The starting design is a 94-residue minibinder aimed at a BON domain-containing protein from Rhodobacterales.

Target sequence: MASWERSNHPSVVGRAHILDALRQLKPPASLSVTQITVEGKAATITGRLTRDGHGLFLFCQILRFTTPERSQIAQIISVEQKER

Starting design: MDEKKKKLIVKKFEKIVKELVEDGFSLEALLNFIPILLVETGAYRLTKEEAEFVKKEYEKILKKYYPDEFKNKKFKIKVEEENGSSFIKFEFKN

Backbone model:
Amino acid sequence: MASWERSNHPSVVGRAHILDALRQLKPPASLSVTQITVEGKAATITGRLTRDGHGLFLFCQILRFTTPERSQIAQIISVEQKER
Amino acid sequence: MDEKKKKLIVKKFEKIVKELVEDGFSLEALLNFIPILLVETGAYRLTKEEAEFVKKEYEKILKKYYPDEFKNKKFKIKVEEENGSSFIKFEFKN
């Protein structure tokens, strides 16, 4: 069962619930990925994004996959911090 | 990057975009998936030439599945360099 963890938000559990939450999440106006580190079944992504009316954020996502082929997500951990 | 890796990146991207379209996701909403897409397709740590190839093929695929948004120039993909590495920036403009 996949999960999506974010600071200050309840966990979202299950692929369908995660997709629904992502469908309703207001997307950023822009997103740049500055680094990806992949090791086995885990990946760490860092970068910057902008949100209309809120400015520039640093973000980090940790992805854990069910297999080394990374075709199916087991967990998403997301953190954002306003850069100012 | 060899031709096999290039073809795989493009094939995986198209498969994921096709699935998102079938699930009702808009082009704008795709920005929420970009980090996942880059990891799953292997489109990271690219040379400038590889990044330009990926940008061009991604634009072709997005134009195919989201012609109205792409026709109105609301979505942009840019190749940027930082510390000798190339990365792809995604923007959605109103």

The binder's second helix lies across a largely hydrophobic target surface, while its second strand pairs with the target strand around Ala29 and Leu31. Phe25, in a binder loop, rests against a target helix. All structures and effects here are model predictions, untested by experiment. Each trial mutates the binder's parent sequence, meaning the best design so far.

## Trial 1

Problem: Phe25 touches target Leu19, Leu22 and Arg23. How would binding shift with phenylalanine 25 to methionine?

Solution: It is predicted to stay about the same, so the parent stands. Methionine keeps only the Arg23 contact, but as another hydrophobic residue it may be an adequate substitute.

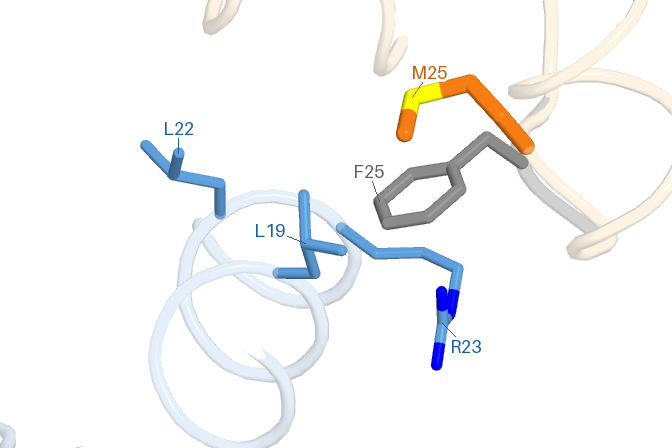
Phenylalanine 25 to methionine beside target Leu19, Leu22 and Arg23, with the old side chain gray, the new one orange and target residues blue. The close-ups each come from a single predicted structure, whose polar contacts are dashed; the text counts only contacts that most of the models share.

## Trial 2

Problem: Asp23, in the first helix, and Phe92, in the second strand, make backbone hydrogen bonds with target Arg23 and Ala29 respectively. Does aspartate 23 to glutamate with phenylalanine 92 to leucine gain or lose affinity?

Solution: It gains predicted affinity and becomes the parent. Both bonds persist, and Leu92 also nestles against target Pro27 and Ala29. Leucine may fit there better, though either mutation could be responsible.

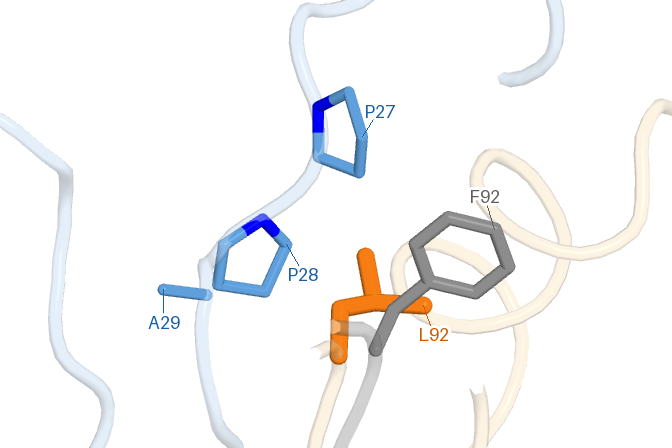
Phenylalanine 92 to leucine near target Pro27, Pro28 and Ala29.

## Trial 3

Problem: In the second helix, Pro35 touches target Leu31, Ile45, Phe59 and Gln61, and Leu38 touches target Val33 and Ile36. Does proline 35 to serine with leucine 38 to phenylalanine retain, exceed or fall short of the parent's binding?

Solution: It falls far short in the prediction, and no reliable bound arrangement emerges. Serine may be too polar for this patch, or phenylalanine too bulky.

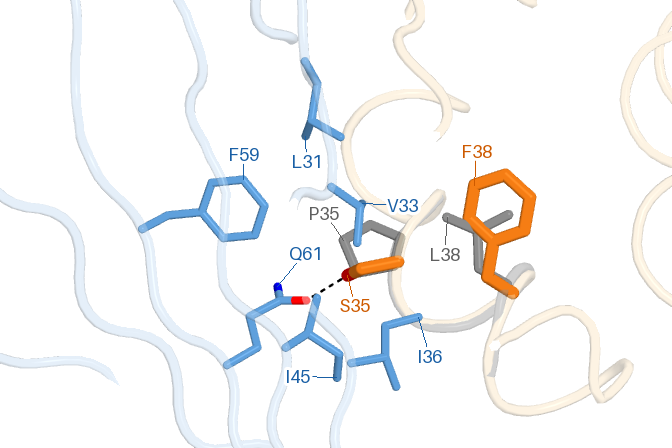
Proline 35 to serine and leucine 38 to phenylalanine, with target Leu31, Val33, Ile36, Ile45, Phe59 and Gln61.

## Trial 4

Problem: Phe25 leans on the target helix, and Lys89, in the second strand, on target Ser32. Is phenylalanine 25 to methionine with lysine 89 to aspartate predicted to bind more strongly?

Solution: No, it appears to bind far more weakly. Met25 loses target Leu22, while Asp89 hydrogen-bonds to target Ser32 and the Val33 backbone. Methionine was tolerated earlier, so suspicion falls on aspartate, which generally suits strands poorly.

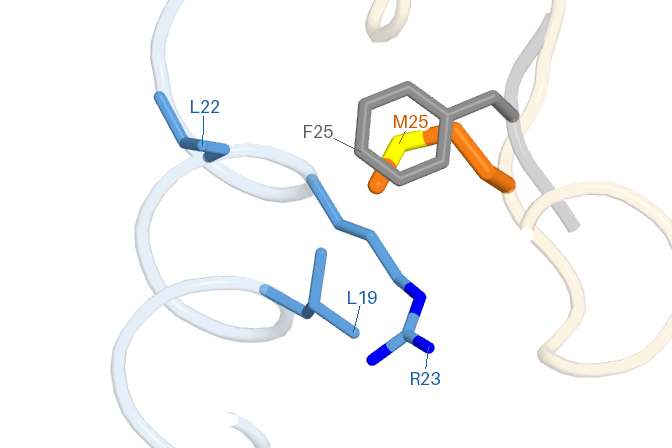
Phenylalanine 25 to methionine beside target Leu19, Leu22 and Arg23.

## Trial 5

Problem: Leu20, in the first helix, grazes target Leu19, while Ile36, in the second, meets target Leu63 and Ile73. Does leucine 20 to tryptophan with isoleucine 36 to histidine raise affinity?

Solution: No, predicted affinity drops sharply. Trp20 finds no lasting target contact, and His36 adds target Phe65. Burying polar histidine may be costly, or tryptophan may disturb the binder's fold.

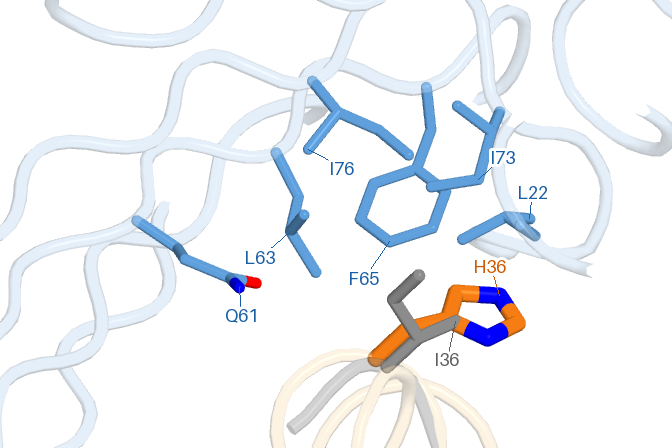
Isoleucine 36 to histidine among target residues including Leu63, Phe65 and Ile73.

## Trial 6

Problem: Phe33, in the second helix, touches target Leu22. Which way does binding move with phenylalanine 33 to tyrosine?

Solution: Upward: predicted binding improves, and Tyr33 joins the parent. It reaches target Leu19 as well as Leu22, while binder Pro35 and Ile36 add contacts with target Val33 and Ile76. The slightly longer aromatic side chain probably seats the helix more snugly.

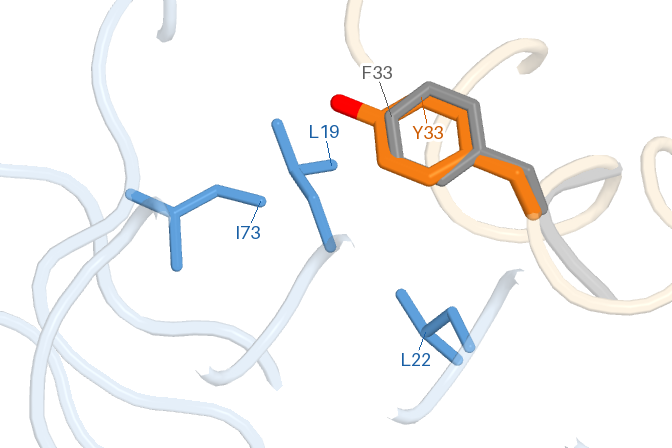
Phenylalanine 33 to tyrosine near target Leu19, Leu22 and Ile73.

## Trial 7

Problem: Glu23 touches target Leu19 and makes a backbone hydrogen bond with target Arg23. How would binding respond to glutamate 23 to arginine?

Solution: It would probably not shift, and the parent stays. Both contacts survive, suggesting that charge matters little here. A salt bridge from binder Glu82 to target Arg48 disappears without evident cost.

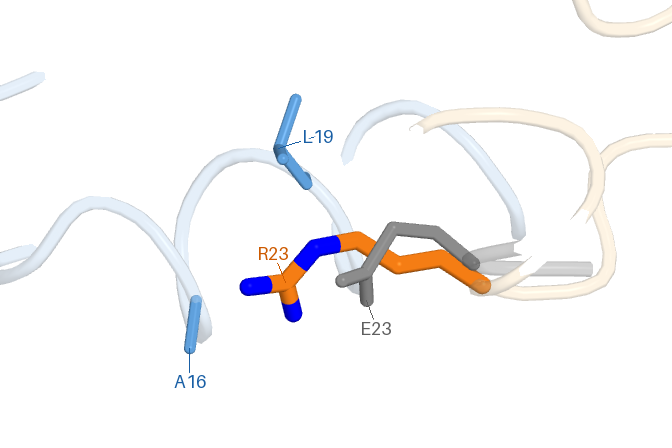
Glutamate 23 to arginine near target Ala16 and Leu19.

## Trial 8

Problem: Phe87, in the second strand, covers target Ser32, Val33 and Thr34. Does phenylalanine 87 to tyrosine gain or lose affinity?

Solution: Neither; predicted affinity is about unchanged, and Phe87 stays. Tyrosine covers the same residues, so its hydroxyl seems to add little.

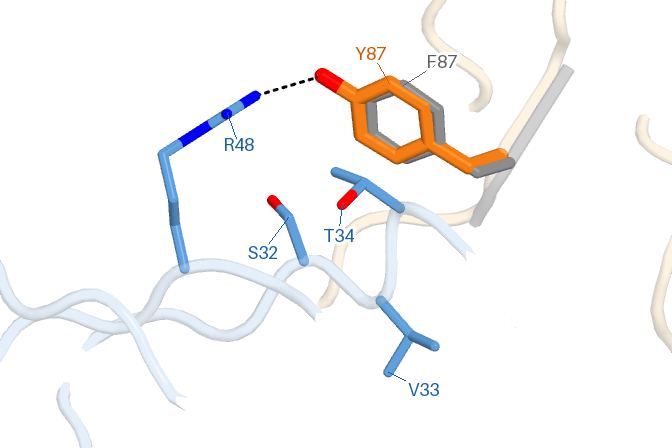
Phenylalanine 87 to tyrosine with target Ser32, Val33, Thr34 and Arg48.

## Trial 9

Problem: In the second helix, Ala29 touches target Arg23, and Glu40 touches target Phe65. Does alanine 29 to leucine with glutamate 40 to alanine match, exceed or fall short of the parent?

Solution: Its predicted binding falls short. Leu29 adds target Pro27, but Ala40 loses Phe65 and only brushes target Arg70. Uncovering Phe65, or crowding at position 29, may outweigh the gain.

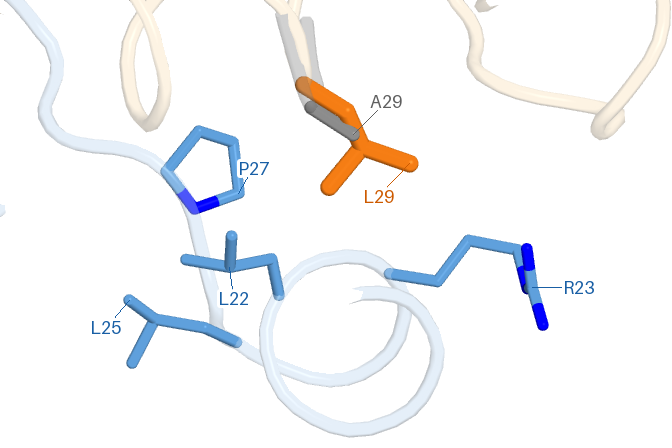
Alanine 29 to leucine near target Leu22, Arg23, Leu25 and Pro27.

## Trial 10

Problem: Phe87 spans target Ser32 to Thr34, and Phe90 pairs its backbone with target Leu31. Is phenylalanine 87 to histidine with phenylalanine 90 to lysine predicted to bind more strongly?

Solution: No, it appears weaker. His87 keeps only Thr34, and Lys90 loses the backbone bond. Replacing both hydrophobic rings probably loosens the strand pairing.

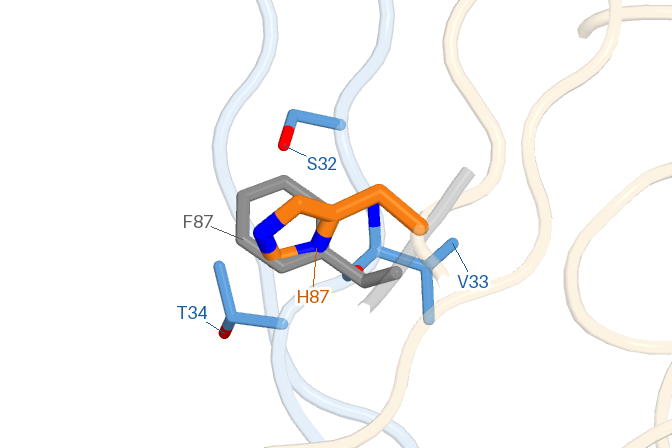
Phenylalanine 87 to histidine beside target Ser32, Val33 and Thr34.

## Trial 11

Problem: Pro35 touches target Leu31, Val33, Ile45, Phe59 and Gln61, and Ile36 touches target Leu63, Ile73 and Ile76. Does proline 35 to glutamate with isoleucine 36 to tryptophan improve affinity?

Solution: No, it reduces predicted affinity. Both new residues hydrogen-bond to Gln61, and tryptophan extends to target Trp4, Ile18 and Leu22. However, glutamate gives up Leu31, Val33 and Phe59. Charge in this hydrophobic patch, or tryptophan's bulk, may cancel the benefit.

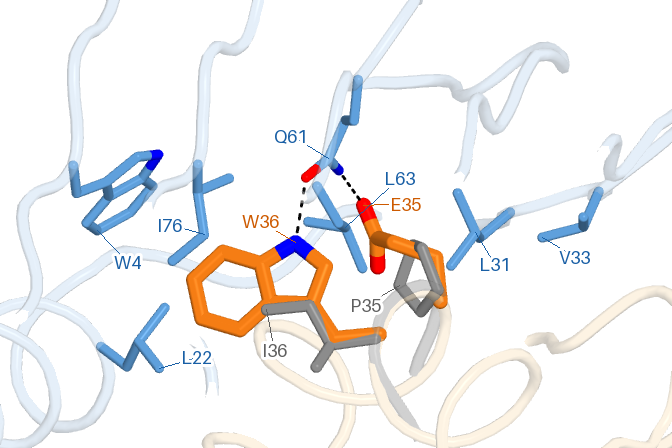
Proline 35 to glutamate and isoleucine 36 to tryptophan, with target residues including Trp4, Leu31, Gln61 and Leu63.

## Trial 12

Problem: In the second strand, Ile88 skims target Leu31 to Val33, and Lys89 touches target Ser32. Which way does binding move with isoleucine 88 to methionine and lysine 89 to threonine?

Solution: Upward in the prediction, so both enter the parent. Met88 pairs its backbone with Val33, and Thr89 hydrogen-bonds to Ser32. Together they seem to extend the strand pairing, which suits threonine's preference for strands.

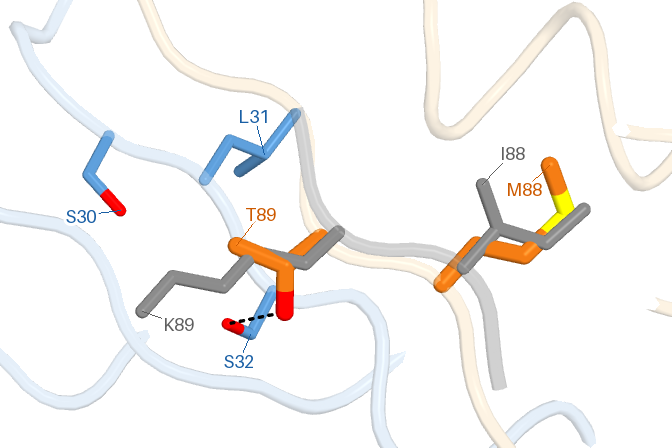
Isoleucine 88 to methionine and lysine 89 to threonine beside target Ser30, Leu31 and Ser32.

## Trial 13

Problem: Gly24, in a loop, makes only glancing contact with target Arg23. How would binding shift with glycine 24 to glutamine?

Solution: It is expected to stay about level, leaving the parent unchanged. Glutamine engages Arg23 no more than glycine, suggesting a peripheral position.

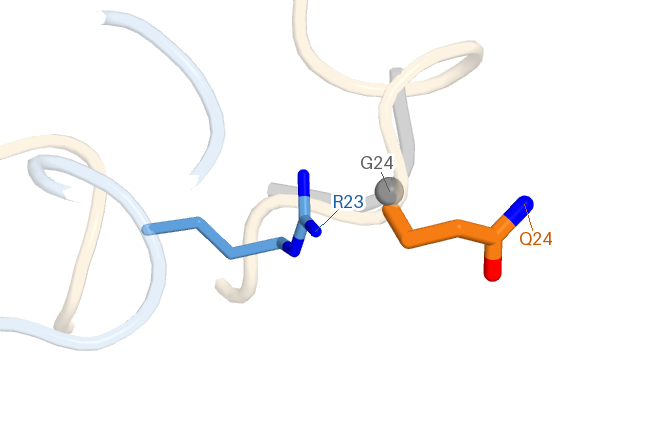
Glycine 24 to glutamine near target Arg23.

## Trial 14

Problem: Glu28, in the second helix, brushes target Pro27, while loop residue Tyr44 rests on target Ile36 and Val38. Does glutamate 28 to leucine with tyrosine 44 to arginine gain or lose affinity?

Solution: It loses predicted affinity. Both positions keep their contacts, though binder Leu38 loses target Ile36. Arginine may cover these hydrophobic residues less well than a ring, but the contacts leave the cause unclear.

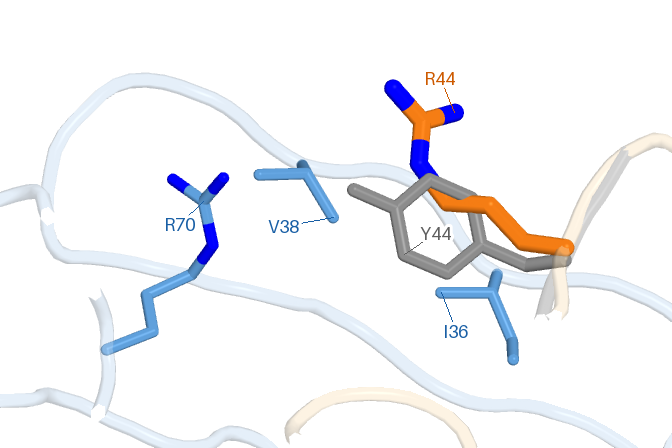
Tyrosine 44 to arginine near target Ile36, Val38 and Arg70.

## Trial 15

Problem: In the second helix, Asn32 hydrogen-bonds to the backbone of target Leu22 and Leu25, and Ile34 touches target Leu31. Does asparagine 32 to glutamine with isoleucine 34 to leucine retain, exceed or fall short of the parent's binding?

Solution: It is predicted to fall short. Gln32 loses the bond to Leu25, Leu34 makes no consistent contact, and binder Tyr33 leaves target Leu19 and Leu22. This stretch seems sensitive to side-chain length and branching.

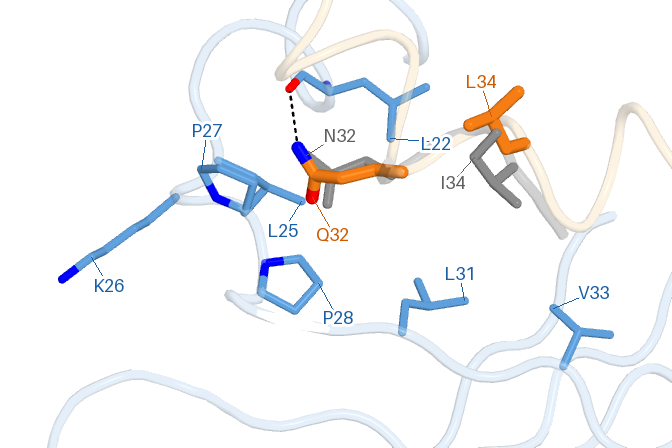
Asparagine 32 to glutamine and isoleucine 34 to leucine, with target residues including Leu22, Leu25 and Leu31.

## Trial 16

Problem: Met88 and Leu92 pair their backbones with target Val33 and Ala29, and Leu92 also touches target Pro27. Is methionine 88 to valine with leucine 92 to phenylalanine predicted to bind more strongly?

Solution: No, it appears far weaker. Both backbone bonds and the Leu92 contact with Pro27 vanish, suggesting that the pairing frays at both ends. Phe92 made its bond in the starting design, so the ring alone need not break it.

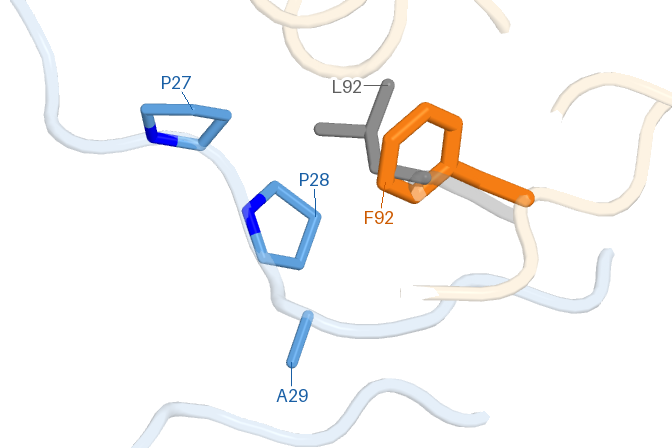
Leucine 92 to phenylalanine near target Pro27, Pro28 and Ala29.

## Trial 17

Problem: Phe25 and Tyr33 both cover target Leu19 and Leu22, and Phe25 also meets target Arg23. Does phenylalanine 25 to glutamate with tyrosine 33 to isoleucine increase affinity?

Solution: No, predicted affinity falls steeply. Glu25 forms a salt bridge with Arg23 but leaves both leucines, and Ile33 keeps only Leu22. The charge pair apparently cannot replace the hydrophobic cover of the two rings.

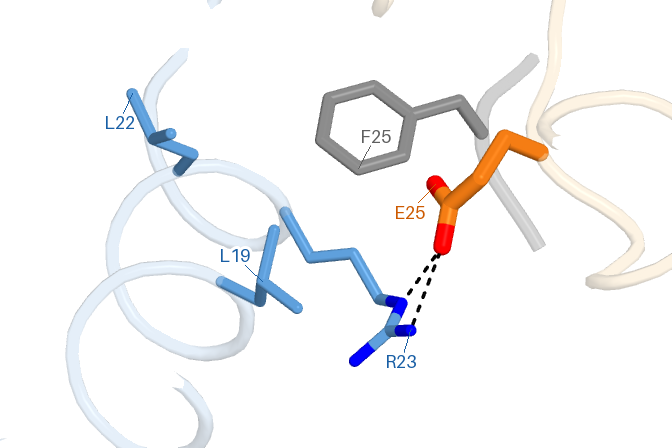
Phenylalanine 25 to glutamate beside target Leu19, Leu22 and Arg23.

## Trial 18

Problem: Ile36 sits against target Leu63, Ile73 and Ile76, while loop residue Arg45 grazes target Ile36. Which way does binding move with isoleucine 36 to leucine and arginine 45 to glutamate?

Solution: Predicted binding shows no clear change, so neither is kept. Leucine preserves isoleucine's contacts, probably through its similar size and chemistry, and Glu45 remains marginal.

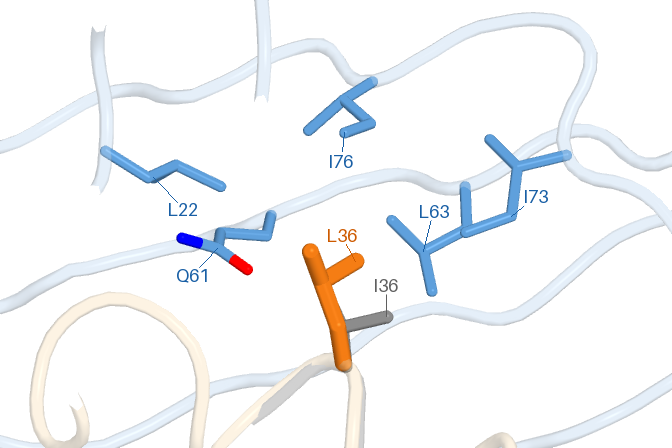
Isoleucine 36 to leucine among target residues including Leu63, Ile73 and Ile76.

## What the predictions favor

The best design comes from trial 12 and is predicted to bind far better than the start, with a confidently modelled interface. It carries aspartate 23 to glutamate, phenylalanine 33 to tyrosine, isoleucine 88 to methionine, lysine 89 to threonine and phenylalanine 92 to leucine.

Final design: MDEKKKKLIVKKFEKIVKELVEEGFSLEALLNYIPILLVETGAYRLTKEEAEFVKKEYEKILKKYYPDEFKNKKFKIKVEEENGSSFMTFELKN

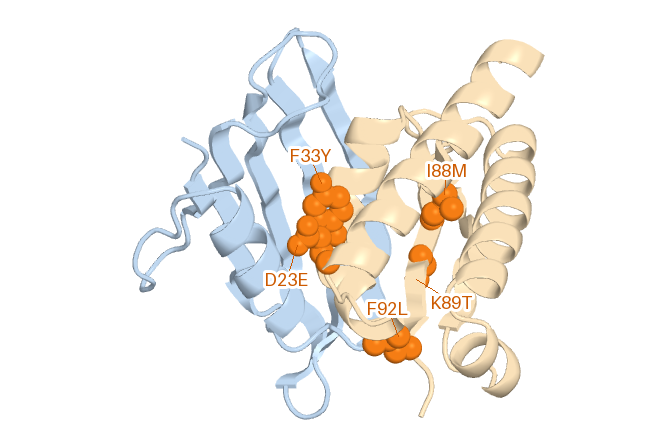
The final complex, with the target pale blue, the binder pale orange and side chains that differ from the start as orange spheres.

The predictions favor compact hydrophobic side chains along the binder's second helix: Ile34, Pro35, isoleucine or leucine at 36, Leu38 and Val39, facing the target surface around Leu31, Ile45 and Leu63. They favor binder Asn32 for bonding to the target backbone, Tyr33 and a hydrophobic residue at 25 over target Leu19 and Leu22, and binder Tyr44 over target Ile36 and Val38.

Along the second strand, they favor phenylalanine or tyrosine at 87, followed by Met88, Thr89, Phe90 and Leu92, which maintain the pairing with target Ala29 to Val33. Binder positions 23, 24 and 45 appear tolerant.

Most setbacks involve paired mutations, so individual blame is uncertain. Still, the predictions argue against putting polar or charged groups on the hydrophobic patches, disrupting the strand pairing, or trading a close hydrophobic fit for an extra hydrogen bond or salt bridge.